The starting design is a 123-residue nanobody (VHH) directed at a glutaredoxin family protein from Vagococcus lutrae. All structures and outcomes here are computational predictions, untested by experiment.

Target sequence: MKIKLYTTDSICPKCKLTKRKLNDMQLNYLEIIATDEDKKLLKEKGFLEFPVIVLNDNWEESWSGYRVDKLNELKE

Starting design: QVQLVETGGGLVQAGGSLRLSCAASGSISSIYGVGWFRQAPGKEREFVATINWIYGFPYYADSVKGRFTISRDNGKNMVYLQMHSLKPEDTAIYYCAAREGLGSDREEKYKYWGQGTQVTVSS

Co-folded model of the target and the binder:
């Protein structure tokens, strides 16, 4: 499973919580610090907050914010 | 409770096109993705395509990439499967299905199912 995590270089408590949860679950992820262009494109896709998570380069399986329910689904 | 109703099936010649529709009703706020599966006679049901209910991103089985397009109509609670370049091996009952969580192509993750619509592609 490939986990991409879009974050921001500003203060992002939900980013920290998500990374902590992934680390506690021993799941590897690729962190991408969003550029201004990334932020614009993510907003156009409908994401309203950070972090944005995408699984296996499949945007159909994506979410934003701290989603414990979605993170827990990754344990299977 | 979510109800799904498929329409648009029928008989079409090889190389032809057909558009399937899936109407969703009920407690649809819980839905994360809506997709299509198909089952040919004597075969197991297989994944075709799915679309993220929230963001509208599609995902396709390799066998249909470039030929089928899944889409969602905002505000009508409809999902469509536009099929082009149809082949006899596309003949199947097509089921609309909805899931509340992750698992784009994983049949067991889809909680709600329609009754299916027959697509028959003649040579």
């Amino acid at each position: 499973m490939k986990i991409k995590l879009y974050t921001t270089d500003s203060i992002c408590p939900k980013c920290k919580l998500t990374k902590r949860k992934l680390n506690d679950m021993q799941l590897n992820y690729l962190e991408i610090i969003a550029t201004d262009e990334d932020k614009k494109l993510l907003k156009e896709k409908g994401f309203l907050e950070f972090p944005v998570i995408v699984l296996n380069d499949n945007w159909e399986e994506s979410w934003s914010g701290y989603r414990v329910d979605k993170l827990n689904e990754l344990k299977e | 409770q979510v109800q799904l109703v498929e329409t648009g099936g029928g008989l079409v010649q090889a190389g032809g096109s057909l558009r399937l529709s899936c109407a969703a009703s009920g407690s649809i706020s819980s839905i994360y993705g809506v997709g299509w599966f198909r089952q040919a006679p004597g075969k197991e049901r297989e994944f075709v395509a799915t679309i993220n209910w929230i963001y509208g991103f599609p995902y396709y089985a390799d066998s249909v990439k470039g030929r089928f397009t899944i889409s969602r109509d905002n505000g009508k609670n409809m999902v469509y499967l536009q099929m082009h370049s149809l082949k006899p091996e596309d003949t199947a009952i097509y089921y609309c299905a909805a899931r509340e969580g992750l698992g784009s192509d994983r049949e067991e993750k889809y909680k709600y199912w329609g009754q299916g619509t027959q697509v028959t592609v003649s040579s």

Numbering runs sequentially along each chain, not by an antibody scheme. The binder gathers around target Glu60, which forms a salt bridge with Arg99, hydrogen-bonds with Asn52 and Ser104, and rests against Thr50 and Tyr59. In CDR2, Tyr55 and Phe57 together cover target Lys45, Gly46, Phe47 and Trp59. In CDR3, Leu102 lies among target Leu55, Glu61, Trp63, Lys70 and Glu73, while Tyr32 of CDR1 reaches target Ser62 and Lys70.

Introduced into the starting binder, serine in place of Ile51 is a large setback for predicted binding. This CDR2 isoleucine only grazes target Glu60, yet the mutant cannot be placed on the target with confidence. So slight a contact does not explain the loss; the hydrophobic side chain may instead support the loop from within.

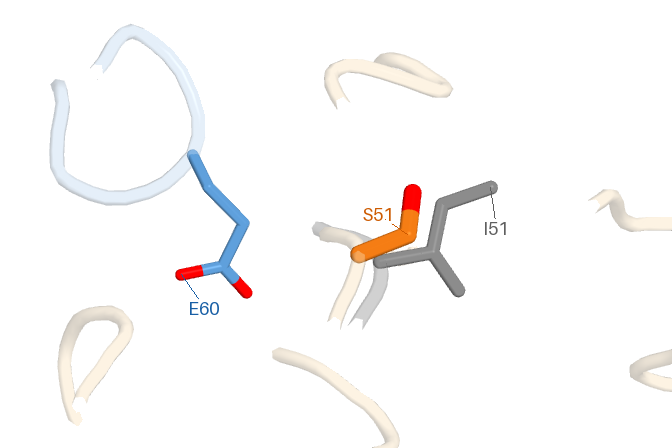
Serine (orange) in place of Ile51 (gray), laid onto the earlier pose beside target Glu60 (blue). Dashes in these pictures mark polar contacts in a single prediction; the text counts only contacts that most of the models share.

If phenylalanine in place of Tyr55 and asparagine in place of Arg99 are applied to the starting binder, predicted binding drops sharply. Tyr55 normally lies against target Gly46 and Phe47, and Arg99 pairs with target Glu60; the mutant has no reliable pose. Losing the salt bridge is a plausible cause, since phenylalanine keeps the ring, but neither mutation is tested alone.

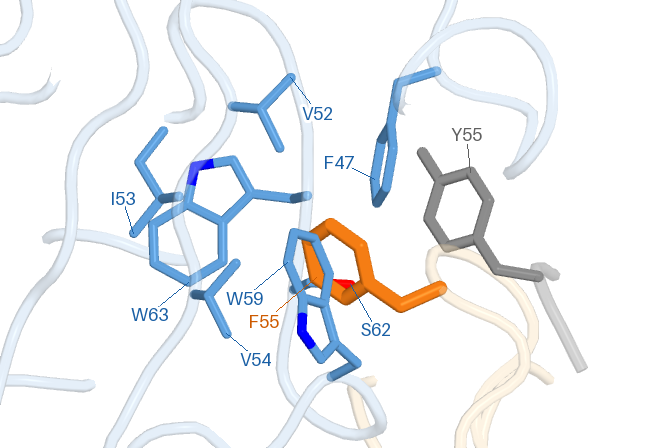
Phenylalanine in place of Tyr55, laid onto the earlier pose near target Phe47, Trp59 and Ser62.

Once lysine is put in place of Gly101, the binder is expected to grip more tightly than the starting design does. Glycine hardly reaches target Glu73, whereas lysine lies along it and forms a salt bridge with target Glu76. Binder Glu100 also gains a backbone hydrogen bond to target Lys70. A long, positive side chain appears to suit this acidic patch, and the mutant becomes the best design so far.

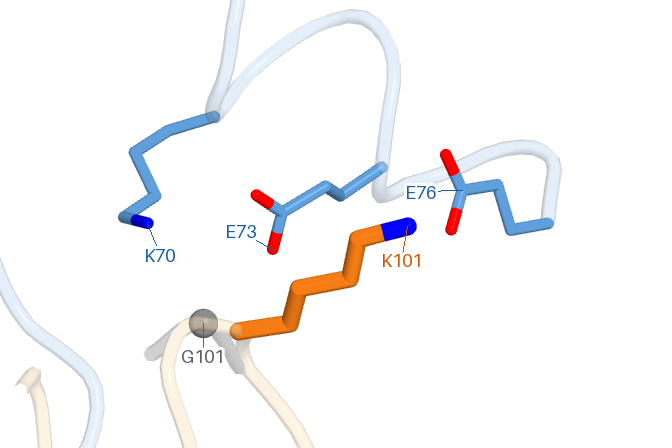
Lysine in place of Gly101, with target Lys70, Glu73 and Glu76.

Introduced together, leucine in place of Phe57 and arginine in place of Gly103 are a major setback for modelled binding. Leucine keeps the contacts with target Lys45, Phe47 and Trp59, but arginine loses glycine's backbone hydrogen bond to target Glu61. Binder Leu102 also leaves that glutamate, and Glu100 loses its bond to target Lys70. New hydrogen bonds from binder Thr50, Tyr55 and Ser104 do not compensate. The losses cluster in CDR3, which suggests the arginine is responsible, though this pair cannot prove it.

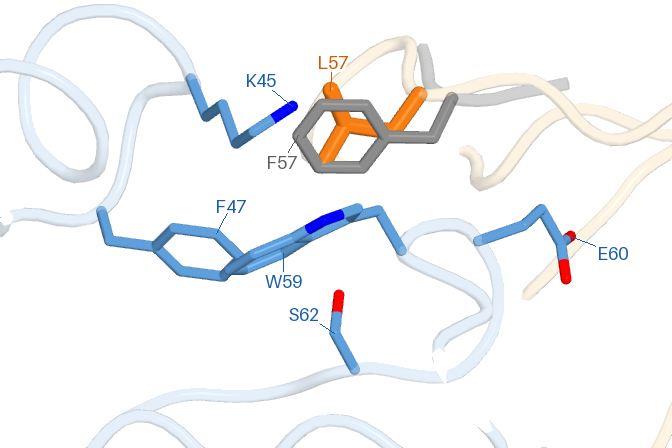
Leucine in place of Phe57, with target Lys45, Phe47 and Trp59.

If the binder takes aspartate in place of Asn52, binding is predicted to fall steeply. Asn52 nestles against target Glu60 and shares hydrogen bonds with it that involve both backbones; with aspartate, no dependable pose emerges. Aspartate is similar in size, but it lacks the amide donor and probably brings a negative charge too near the glutamate.

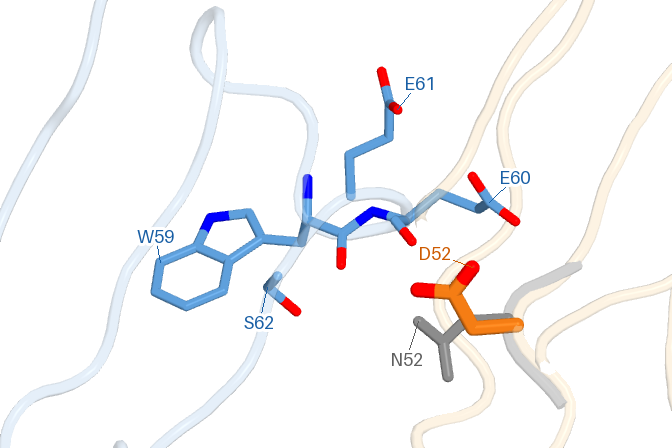
Aspartate in place of Asn52, laid onto the earlier pose near target Trp59, Glu60, Glu61 and Ser62.

Once arginine alone is put in place of Gly103, the predicted grip is far looser than that of the best design so far. Glycine's backbone bonds to target Glu61, while the mutant's placement is uncertain. Arginine is thus harmful by itself despite the nearby acid, perhaps because the loop needs glycine's small size or flexibility.

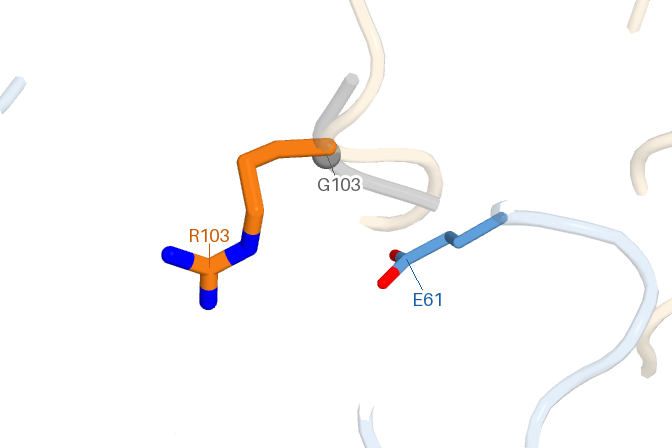
Arginine in place of Gly103, with target Glu61.

Introduced as a pair, methionine in place of Phe57 and arginine in place of Lys101 are neutral for predicted binding. Methionine still covers target Lys45, Phe47 and Trp59, and arginine preserves both the contact with target Glu73 and the salt bridge to Glu76. Each seems a fair chemical stand-in, although opposing effects could cancel. Neither is carried forward.

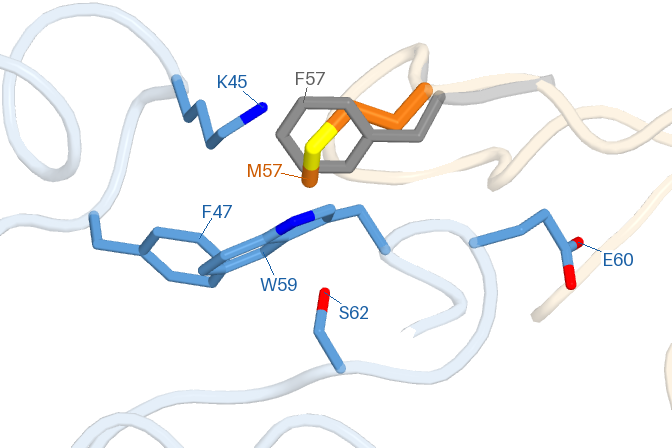
Methionine in place of Phe57, with target Lys45, Phe47 and Trp59.

If glutamate goes in place of Leu102, computed binding declines severely. Leucine fits against target Leu55 and Trp63, bordered by Glu61, Lys70 and Glu73, and the mutant finds no convincing pose. Burying a carboxylate on this hydrophobic surface, between acidic residues, is likely to be costly.

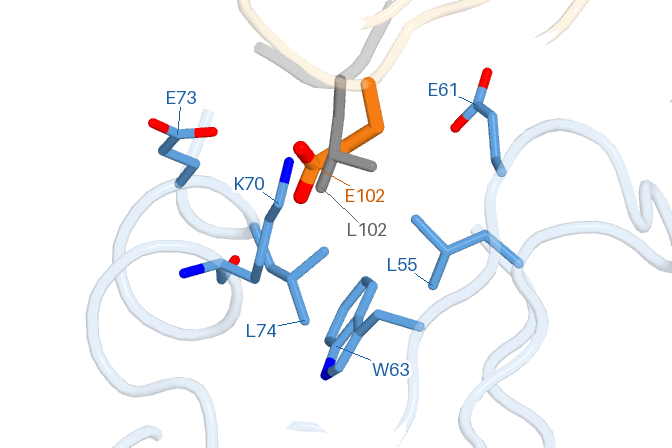
Glutamate in place of Leu102, with target Leu55, Glu61, Trp63 and Glu73.

Once histidine stands in place of Tyr32, the binder is expected to hold about as tightly as the best design so far. Tyrosine hydrogen-bonds to the backbone of target Ser62 and leans on Lys70. Histidine instead bonds to the backbone of target Glu60 and to Lys70. The trade appears even, and tyrosine stays.

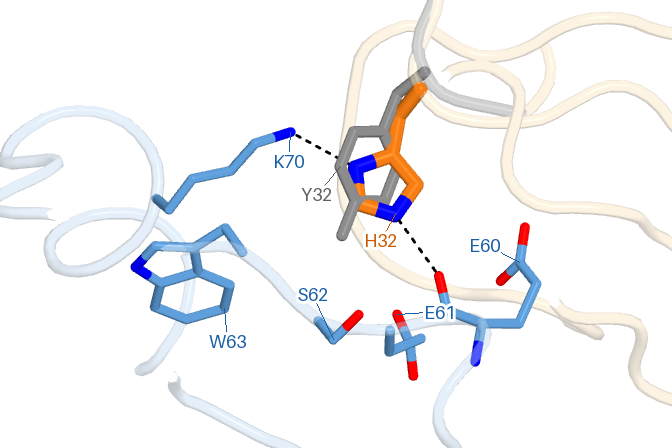
Histidine in place of Tyr32, with target Glu60, Ser62 and Lys70.

Introduced by itself, leucine in place of Phe57 improves predicted binding. It meets target Lys45, Phe47 and Trp59 just as phenylalanine does, while binder Tyr55 gains a hydrogen bond to target Ser64. The smaller hydrophobic side chain may let CDR2 settle more favorably. This mutant becomes the best design so far, and it points to Arg103 as the liability in the earlier pairing.

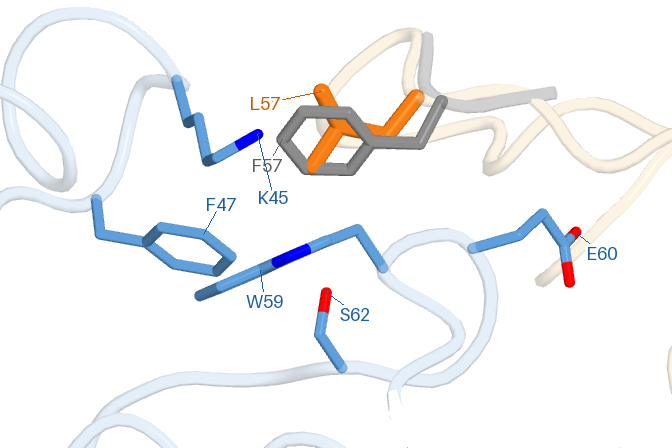
Leucine in place of Phe57, with target Lys45, Phe47, Trp59 and Ser62.

If arginine in place of Tyr32 and asparagine in place of Tyr55 are applied, predicted binding goes down heavily. Arg32 gives up the bond to target Ser62 and sets a positive charge near target Lys70. Asn55 loses tyrosine's hold on target Gly46, Phe47 and Ser64, merely brushing Trp59, Glu60 and Ser62. Binder Tyr59, Glu100 and Lys101 lose contacts too. Both repulsion and the missing ring may contribute.

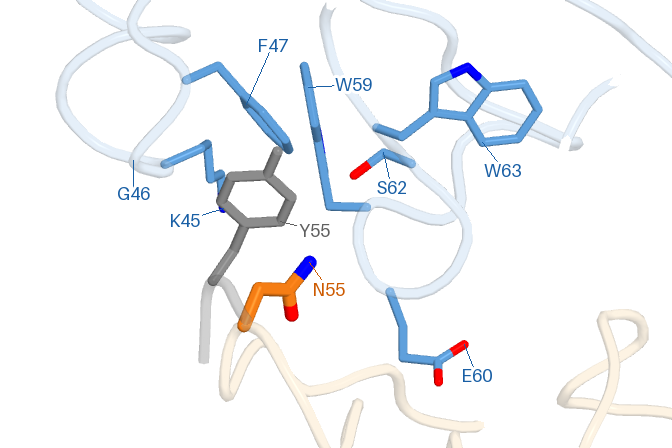
Asparagine in place of Tyr55, with target Gly46, Phe47, Trp59 and Ser62.

Once the binder has lysine in place of Ile54 and isoleucine in place of Leu102, its modelled grip is tighter than that of the best design so far. Position 54 makes no lasting target contact before or after. Ile102 keeps target Leu55 and Glu73, including the backbone hydrogen bond to the latter, and exchanges Glu61, Trp63 and Lys70 for Leu74. These contacts do not clearly explain the gain, and neither mutation can be credited alone. Both are carried forward.

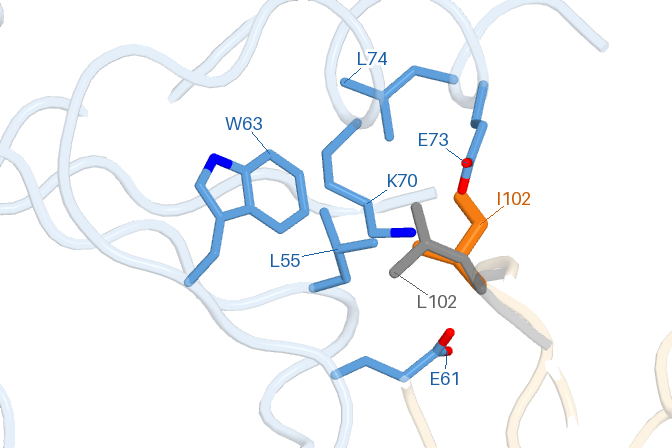
Isoleucine in place of Leu102, with target Leu55, Trp63, Glu73 and Leu74.

Introduced into this updated binder, alanine in place of Tyr32 is a setback for predicted binding. Alanine loses the bond to target Ser62 and scarcely reaches Lys70, which also loses its bond from binder Glu100. Binder Ile102 shifts from target Leu74 to Trp63, and binder Lys54 comes near the like charge of target Arg67. A methyl group seems too short to do the work of tyrosine or histidine.

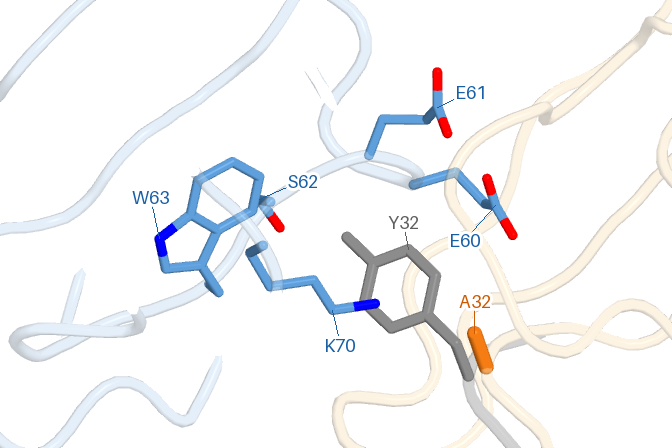
Alanine in place of Tyr32, with target Ser62, Trp63 and Lys70.

If glycine is used in place of Leu57, binding is expected to weaken greatly. The packing against target Lys45, Phe47 and Trp59 disappears, leaving a glancing contact with Glu60. Binder Thr50 loses its hydrogen bond to that glutamate, as does the backbone of Asn52. Leucine's advantage over phenylalanine therefore seems to depend on retaining enough hydrophobic bulk.

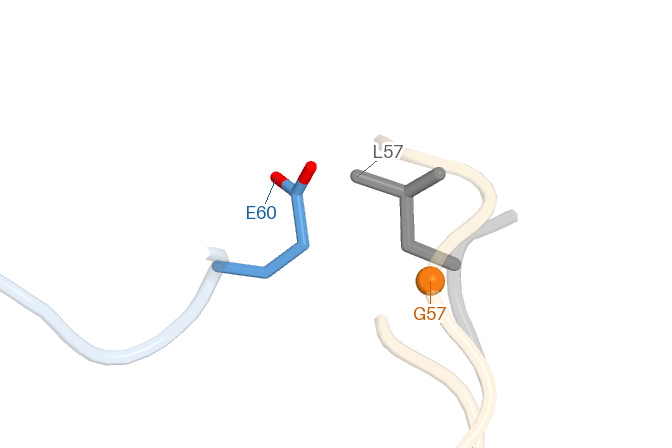
Glycine in place of Leu57, with the earlier binder laid onto the new pose beside target Glu60.

Introduced together, alanine in place of Gly33 and arginine in place of Pro58 are a severe setback for computed binding. Both original residues only skim target Glu60, yet the mutant has no trustworthy pose. Direct contacts offer little explanation; the glycine, the proline or both may help shape their loops.

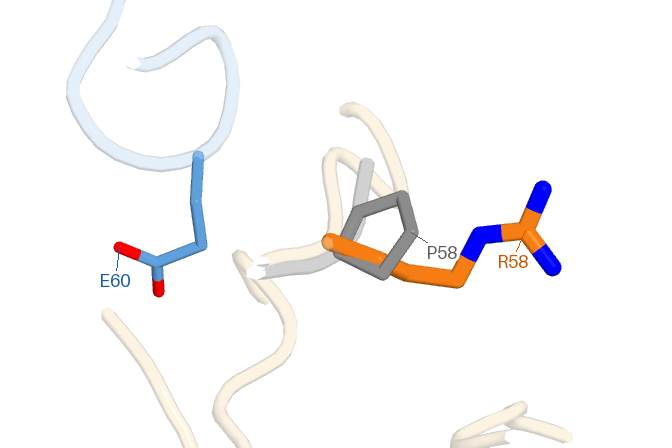
Arginine in place of Pro58, laid onto the earlier pose beside target Glu60.

Once the binder carries glutamine in place of Pro58 and lysine in place of Arg99, it is predicted to grip far more loosely than the best design so far. Pro58 lightly touches target Glu60 and Arg99 forms a salt bridge with it, but the mutant cannot be positioned reliably. Lysine keeps the charge without arginine's reach and bonding geometry, and removing proline may loosen CDR2. Either could account for the result.

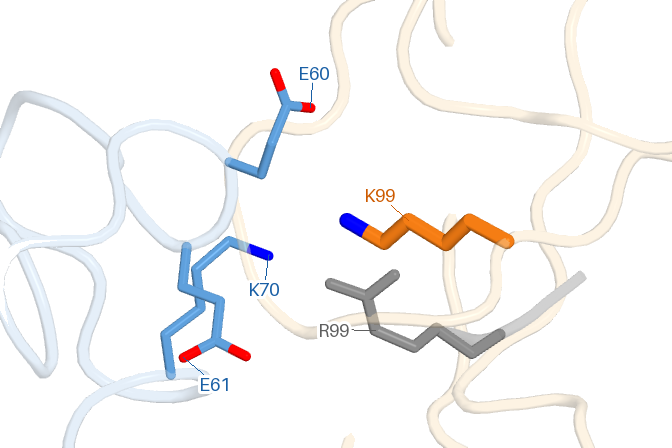
Lysine in place of Arg99, with target Glu60, Glu61 and Lys70.

The best design overall has lysine in place of Ile54, leucine in place of Phe57, lysine in place of Gly101 and isoleucine in place of Leu102. It is predicted to bind far better than the starting design, and its interface is modelled with confidence.

Final design: QVQLVETGGGLVQAGGSLRLSCAASGSISSIYGVGWFRQAPGKEREFVATINWKYGLPYYADSVKGRFTISRDNGKNMVYLQMHSLKPEDTAIYYCAAREKIGSDREEKYKYWGQGTQVTVSS

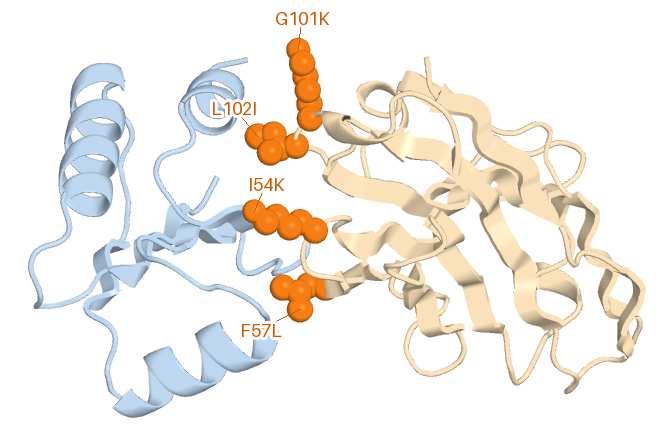
The whole final complex, with the target pale blue, the binder pale orange and the side chains that differ from the start as orange spheres.

The predictions favor a binder that surrounds target Glu60 with Thr50, Asn52, Tyr59, Arg99 and Ser104, and offers a long, positive side chain at 101 to target Glu73 and Glu76. They favor hydrophobic residues at binder positions 57 and 102: leucine does best against target Phe47 and Trp59, and isoleucine, tested only alongside Lys54, suits the surface at target Leu55 and Leu74. Binder position 32 prefers a ring that can hydrogen-bond, either tyrosine or histidine. Binder Ile51 and Gly103 are best retained, and probably also Gly33, Tyr55, Pro58 and Arg99, though these are changed only in double mutants. The predictions argue against negative charge at binder positions 52 and 102, very small residues at 32 and 57, arginine at 103 and, less certainly, positive charge at 32 beside target Lys70.